The target is the transcriptional regulator MraZ.

Target sequence: MFRGSFEHAIDDKGRLSIPARYREILKRRRERELILVDPLFDACIVAYPIKAWQQIEQNLLSHGNSDRKFREYARLISAHAVESTVDSQGRILIPPQLREKADLRRDVVIVGVLDKIEIWNRERWTSFCAQERDPEDYAGKLAELGIRV

Starting minibinder: SVHVLYAKKDGDEVYLPLLYVDEEPLAPVDALADKDGNIFAARFYKPGVDVEEIQEAAREIVAKLNQ

All structures and binding effects here are computed, so however reasonable they seem, none is a measurement.

## Variant 1

In the binder's first strand, His3 hydrogen-bonds to target Asp67 and touches Phe70; in its third, Asp30 salt-bridges target Lys116. What do H3Y and D30Q do?

Predicted binding is much weaker, with no reliable placement on the target. Neutralizing Asp30 may be costly, though the edits are not separated.

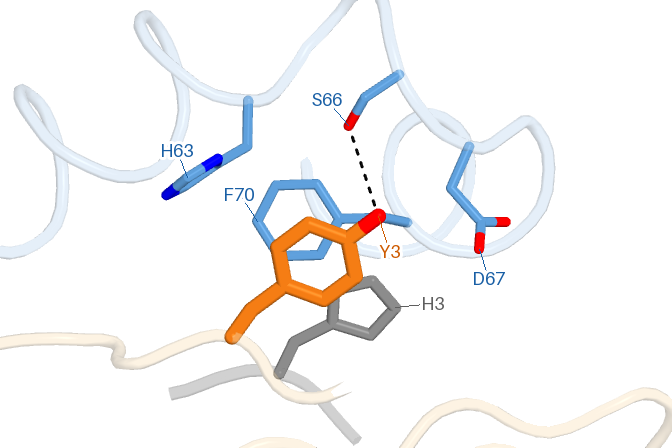
H3Y near target Asp67 and Phe70, with the old side chain gray, the new one orange and target residues blue. These views use one predicted model apiece and draw its polar contacts as dashes; the text counts only contacts that most of the models share.

## Variant 2

Binder Asp10 touches target Met1, Pro28 rests on Phe41, and fourth-strand Arg43 pairs with Glu118. How do D10W, P28S and R43D fare?

The variant is predicted to bind far more weakly, and its position is uncertain. Aspartate at 43 would plausibly repel the glutamate that arginine attracts.

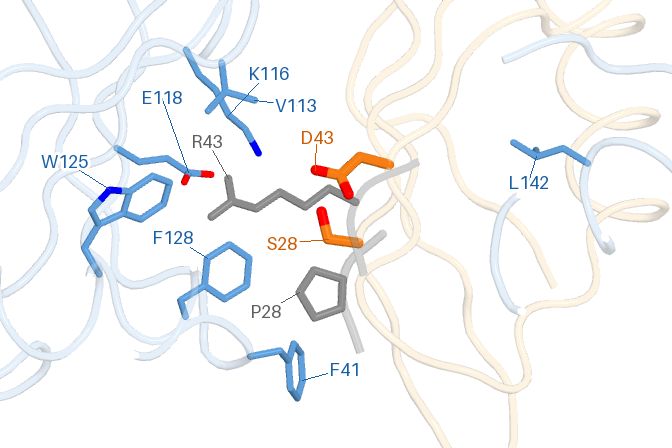
R43D and P28S near target Phe41, Glu118 and Phe128.

## Variant 3

Binder Lys8 pairs with target Asp115, while second-strand Leu19 touches Phe70 and Tyr73, and Val21 touches Lys69. What follows from K8R, L19F and V21L?

Predicted binding weakens. Arg8 keeps the salt bridge, Phe19 retains only Tyr73, and Leu21 moves to Phe70. Binder Asp22 and Glu23 lose their backbone hydrogen bonds to target Lys69, perhaps contributing.

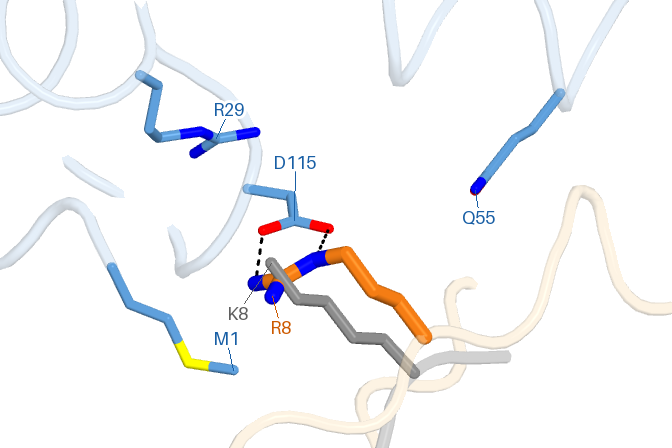
K8R near target Met1, Arg29 and Asp115.

## Variant 4

Y15Q replaces a second-strand ring lying against target Leu114 and Asp115. What happens when V21L (by target Lys69) and D30S (paired with Lys116) join it?

Much weaker binding is predicted, without a dependable structure. Two small or polar replacements may sacrifice both packing and charge pairing.

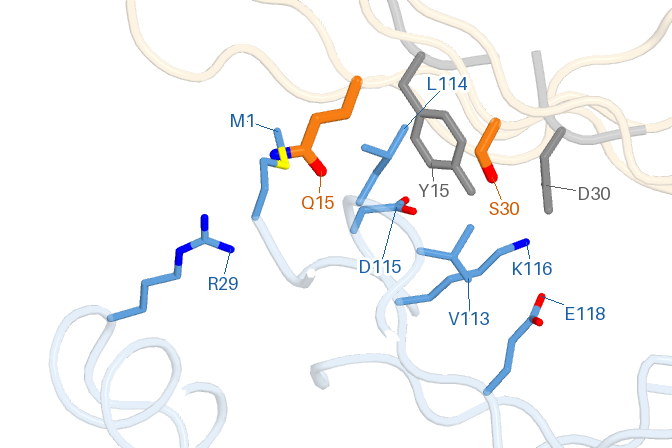
D30S and Y15Q near target Leu114, Asp115 and Lys116.

## Variant 5

How does the binder respond to P28S, facing target Phe41, and R43I, facing Glu118 and Phe128?

It is predicted to bind much more weakly and finds no clear position. Serine offers an aromatic ring little nonpolar surface, and isoleucine cannot form a salt bridge; either could matter.

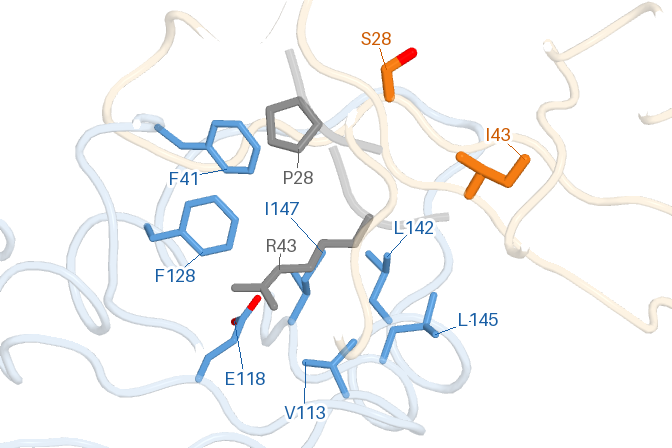
R43I and P28S, overlaid on the earlier pose, near target Phe41 and Glu118.

## Variant 6

Binder Tyr15 lies against target Leu114 and Asp115, while fourth-strand Ala41 has no steady partner. What comes of Y15I and A41E?

Predicted binding is stronger, and this becomes the parent sequence. Ile15 keeps the nonpolar contact with Leu114, and Glu41 gains a salt bridge to target Arg148. Both pairings look chemically suitable, so the credit is unassigned.

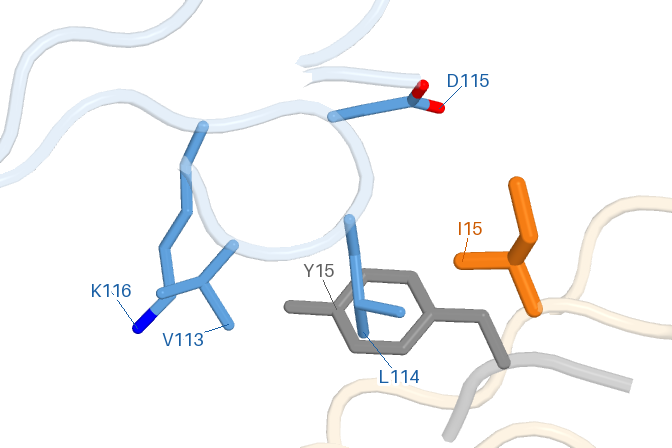
Y15I near target Leu114 and Asp115.

## Variant 7

Binder Val21 and loop residue Asp22 contact target Lys69; helical Gln55 grazes Leu145 and Ile147. What is the effect of V21D, D22W and Q55F?

Predicted binding falls sharply, leaving the complex uncertain. Aspartate at 21 may sit poorly near target Asp67, and tryptophan may disturb the loop.

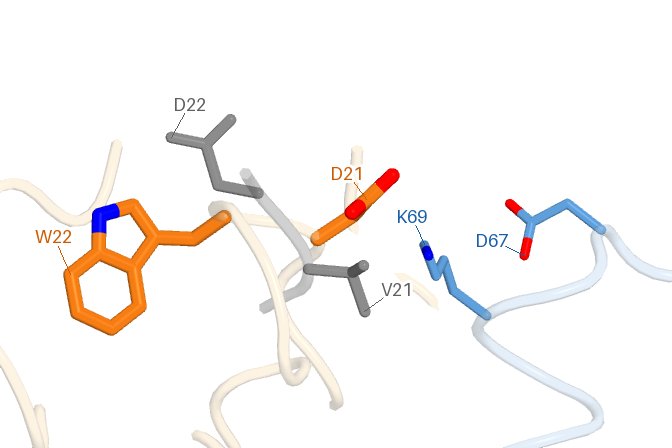
V21D and D22W near target Asp67 and Lys69.

## Variant 8

The binder's loop residue Pro25 has no steady contact, and helical Val51 meets target Tyr138 and Leu142. How do P25I and V51A compare with the parent sequence?

Predicted binding is essentially unchanged, and neither edit is kept. Ile25 brushes target Lys69, and Ala51 brushes Leu142 and Leu145. Valine's bulk seems dispensable.

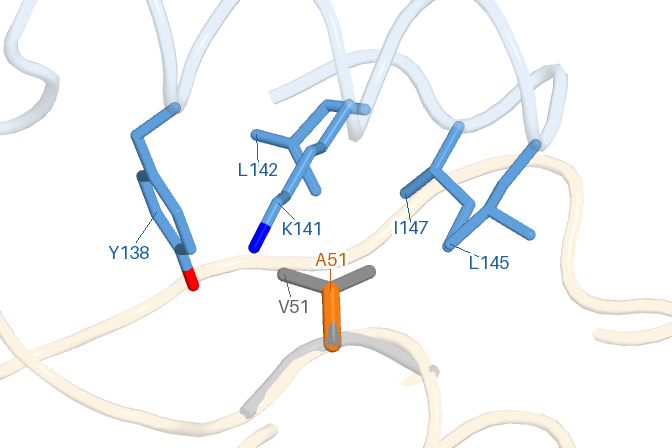
V51A near target Tyr138, Leu142 and Leu145.

## Variant 9

First-strand Tyr6 of the binder touches target Gln55 and Ile56 and hydrogen-bonds to Asp115. Leu26 meets target Tyr73, and Glu41 pairs with Arg148. What about Y6M, L26V and E41I?

The variant is predicted to bind far more weakly, with no trustworthy arrangement. Removing both a hydroxyl and a paired charge is a likely cause.

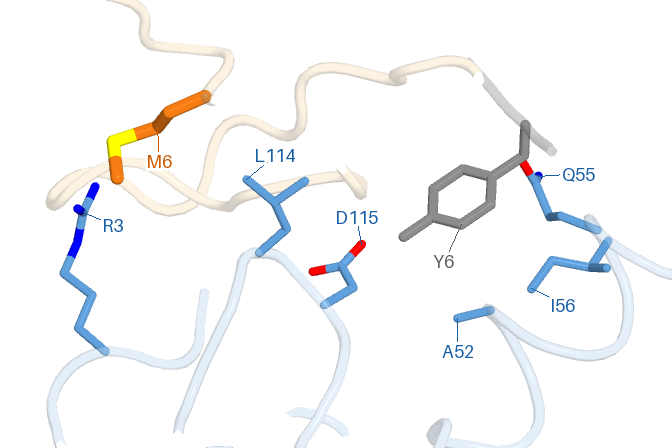
Y6M, overlaid on the earlier pose, near target Gln55, Ile56 and Asp115.

## Variant 10

Binder Ser1 hydrogen-bonds to target Asp67, Ile15 touches Leu114, and Val21 touches Lys69. Where do S1A, I15V and V21T lead?

Predicted binding is much weaker. Val15 touches target Met1 and Leu114, and Thr21 replaces Ser1 in bonding to Asp67. The binder's loop loses both backbone bonds to Lys69, which may explain some of the drop.

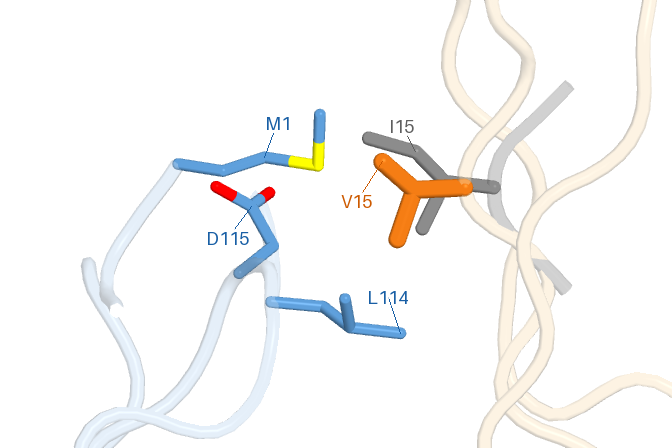
I15V near target Met1 and Leu114.

## Variant 11

Binder Val4 makes a backbone hydrogen bond to target Asn59, and Leu19 lies among Phe41, Phe70 and Tyr73. What do V4I and L19F bring?

Far weaker binding is predicted, and no convincing complex emerges. Both edits preserve nonpolar character, and the contacts offer no explanation.

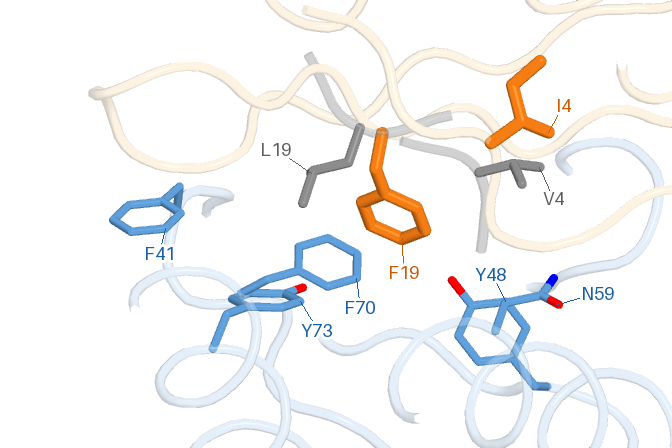
L19F and V4I near target Asn59, Phe70 and Tyr73.

## Variant 12

Second-strand Pro17 only grazes target Leu114. What if P17L accompanies L19F, at the target's Phe41, Phe70 and Tyr73?

The binder is predicted to bind more tightly and becomes the parent sequence. Leu17 reaches target Tyr48, Phe19 meets Phe70 and Tyr73, and binder Leu5 gains Leu60 and Phe70. Replacing proline may regularize the strand and accommodate the ring, which would fit L19F faring differently before.

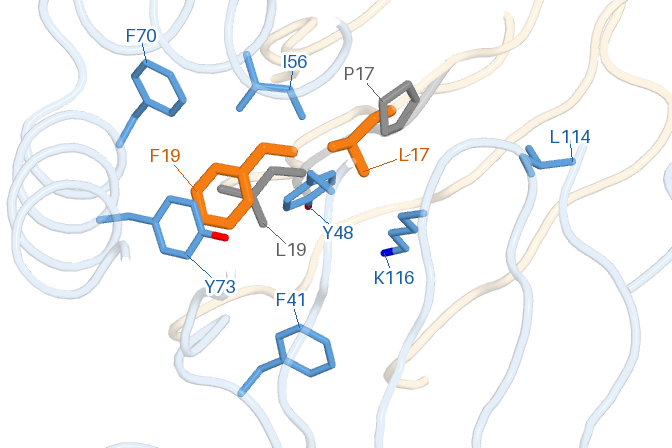
L19F and P17L near target Tyr48, Phe70 and Tyr73.

## Variant 13

Binder Ile15 now touches target Met1, Leu114 and Asp115, and Pro28 rests on Phe41. How do I15Y and P28V perform?

Predicted binding weakens greatly. Tyr15 misses Met1, Val28 leaves Phe41, and binder Tyr45 also loses that ring. Poorer coverage of Phe41 may contribute.

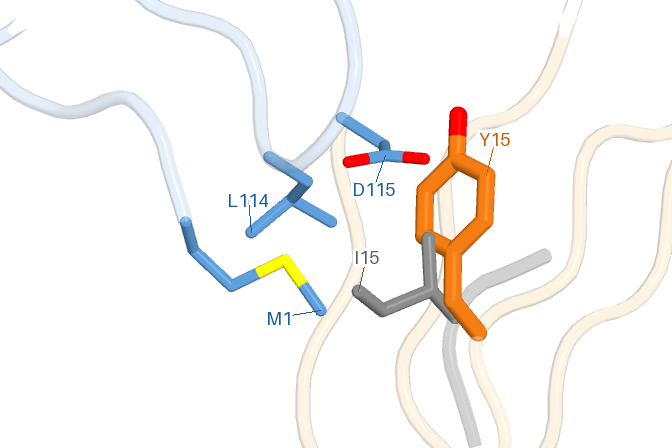
I15Y near target Met1, Leu114 and Asp115.

## Variant 14

Binder Asp30 pairs with target Lys116, and fourth-strand Ala42 bonds backbone to backbone with Arg148. What results from D30G and A42L?

The variant is predicted to bind much more weakly. Leu42 keeps that bond and adds target Ile147, but Gly30 loses the salt bridge. Every Asp30 replacement so far accompanies a large loss, suggesting its charge matters.

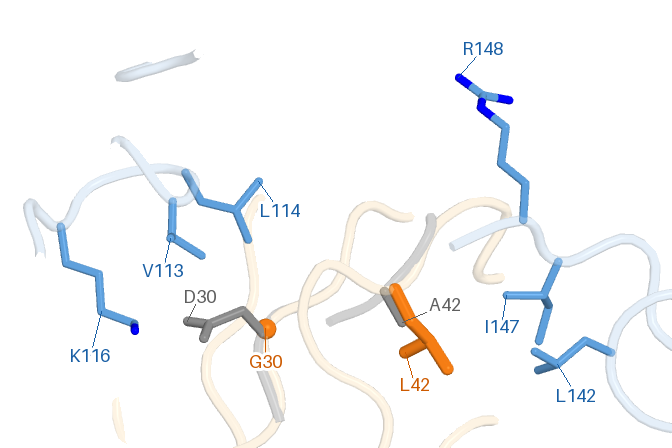
A42L and D30G near target Lys116, Ile147 and Arg148.

## Variant 15

Binder Leu16 and Val49 lightly touch target Leu114 and Tyr138, respectively, while Arg43 pairs with Glu118. What do L16R, R43F and V49A change?

Predicted binding is far weaker, with no credible placement. Like aspartate and isoleucine before it, phenylalanine at 43 lacks the positive charge that Glu118 probably favors.

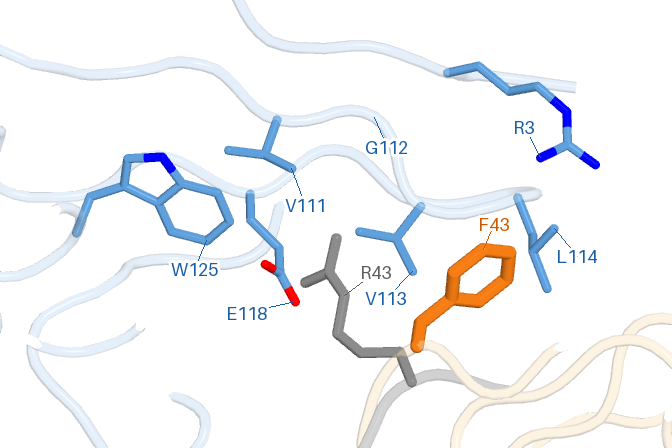
R43F, overlaid on the earlier pose, near target Glu118 and Trp125.

## Variant 16

Binder His3 hydrogen-bonds to target Asn65 and Asp67, and Val21 touches Asp67 and Lys69. How does H3Y fare with V21L?

Predicted binding stays about level, and the parent sequence stands. Tyr3 still bonds to Asp67 and touches target His63 and Phe70; Leu21 retains Lys69. These similar contacts suggest that earlier losses involving either edit depended on their companions or background.

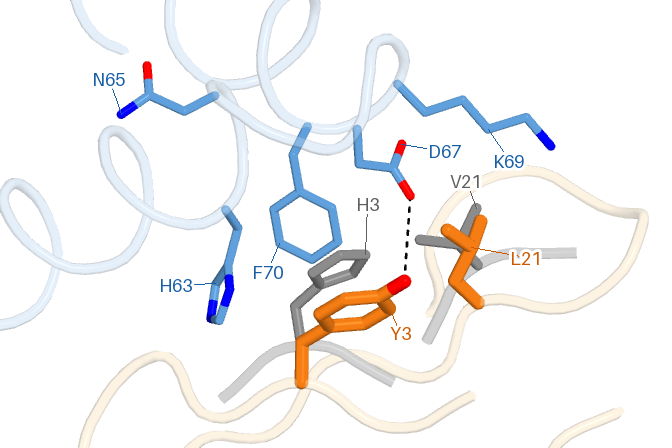
H3Y and V21L near target Asp67, Lys69 and Phe70.

## Variant 17

Binder Tyr6 lies against target Ala52, Gln55 and Ile56 and hydrogen-bonds to Asp115; loop residue Val49 grazes Tyr138. What happens with Y6F and V49A?

Weaker binding is predicted. Phe6 preserves the packing but loses the hydrogen bond, while Ala49 still grazes Tyr138. The missing hydroxyl is the likelier cause, though it is not isolated.

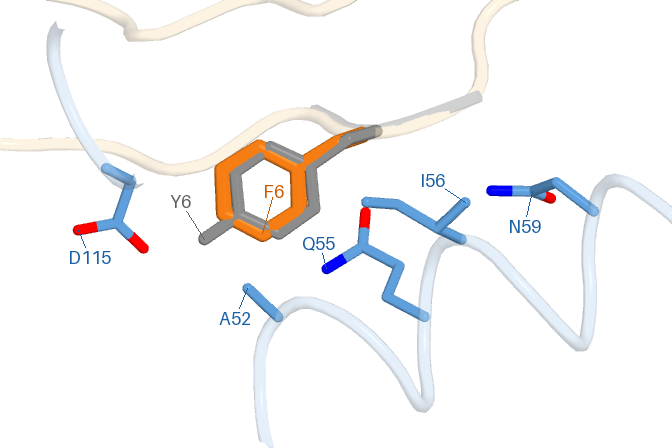
Y6F near target Gln55, Ile56 and Asp115.

## Variant 18

Binder Pro25 and third-strand Leu26 currently lack steady partners, and Val51 meets target Tyr138 and Leu142. What comes of P25I, L26A and V51A?

This variant is predicted to bind more tightly, and all three edits stay. Ile25 and Ala51 make only light contacts, but Ala26 touches target Lys69. Binder Leu5 gains target Tyr73, Phe19 gains Phe41, and Arg43 pairs with Asp42. A smaller residue 26 may let the sheet settle closer, although the other two edits were neutral only in an older parent sequence.

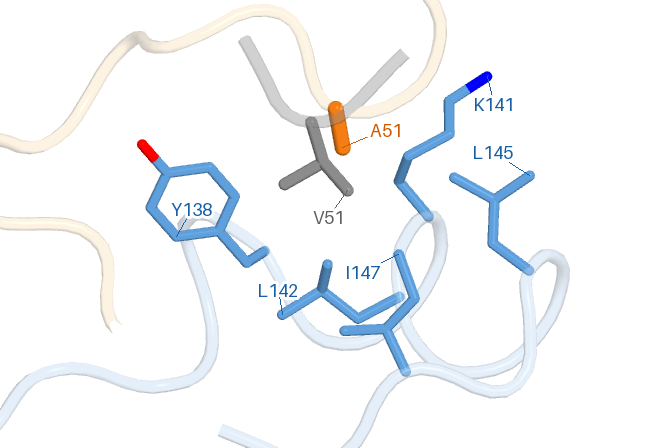
V51A near target Tyr138, Lys141 and Leu142.

## Variant 19

First-strand Leu5 of the binder fits against target Leu60, Phe70 and Tyr73. Lys8 pairs with target Asp115, and Glu13 skims Met1 and Arg3. What do L5G, K8R and E13D do?

Predicted binding drops steeply. Arg8 keeps its salt bridge, and Asp13 has no steady contact. Gly5 retains a backbone bond to target Asn59 but loses all three packing partners, probably the main cost.

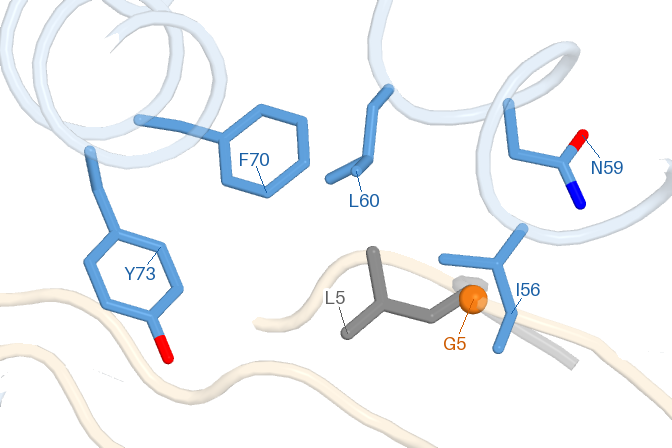
L5G near target Leu60, Phe70 and Tyr73.

## The resulting design

Variant 18 is best overall and is predicted to bind far more tightly than the start. It carries Y15I, P17L, L19F, P25I, L26A, A41E and V51A.

Final sequence: SVHVLYAKKDGDEVILLLFYVDEEIAAPVDALADKDGNIFEARFYKPGVDAEEIQEAAREIVAKLNQ

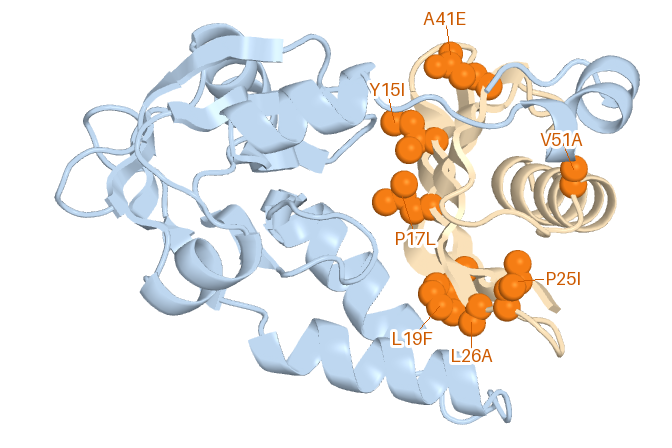
The final complex, with the target pale blue, the binder pale orange and changed side chains as orange spheres.

The predictions favor nonpolar binder side chains over the target's hydrophobic patches: Leu5 and Phe19 against Phe70 and Tyr73, Ile15 against Leu114, and Pro28 against Phe41. Phe19 appears in an improvement only alongside Leu17, and small alanine seems to suit position 26.

They also favor matched polar partners: binder Tyr6 and Lys8 with target Asp115, Asp30 with Lys116, Glu41 with Arg148, and Arg43 with Asp42 and Glu118. Backbone hydrogen bonds to target Asn59, Lys69 and Arg148 complete the interface.

Binder positions 3, 25 and 51 appear more tolerant, and 21 can take valine or leucine. Although every variant combines edits, the predictions argue against removing the charges at 30 and 43, dropping the hydroxyl at 6, stripping the side chain at 5, replacing Pro28, or making position 21 polar.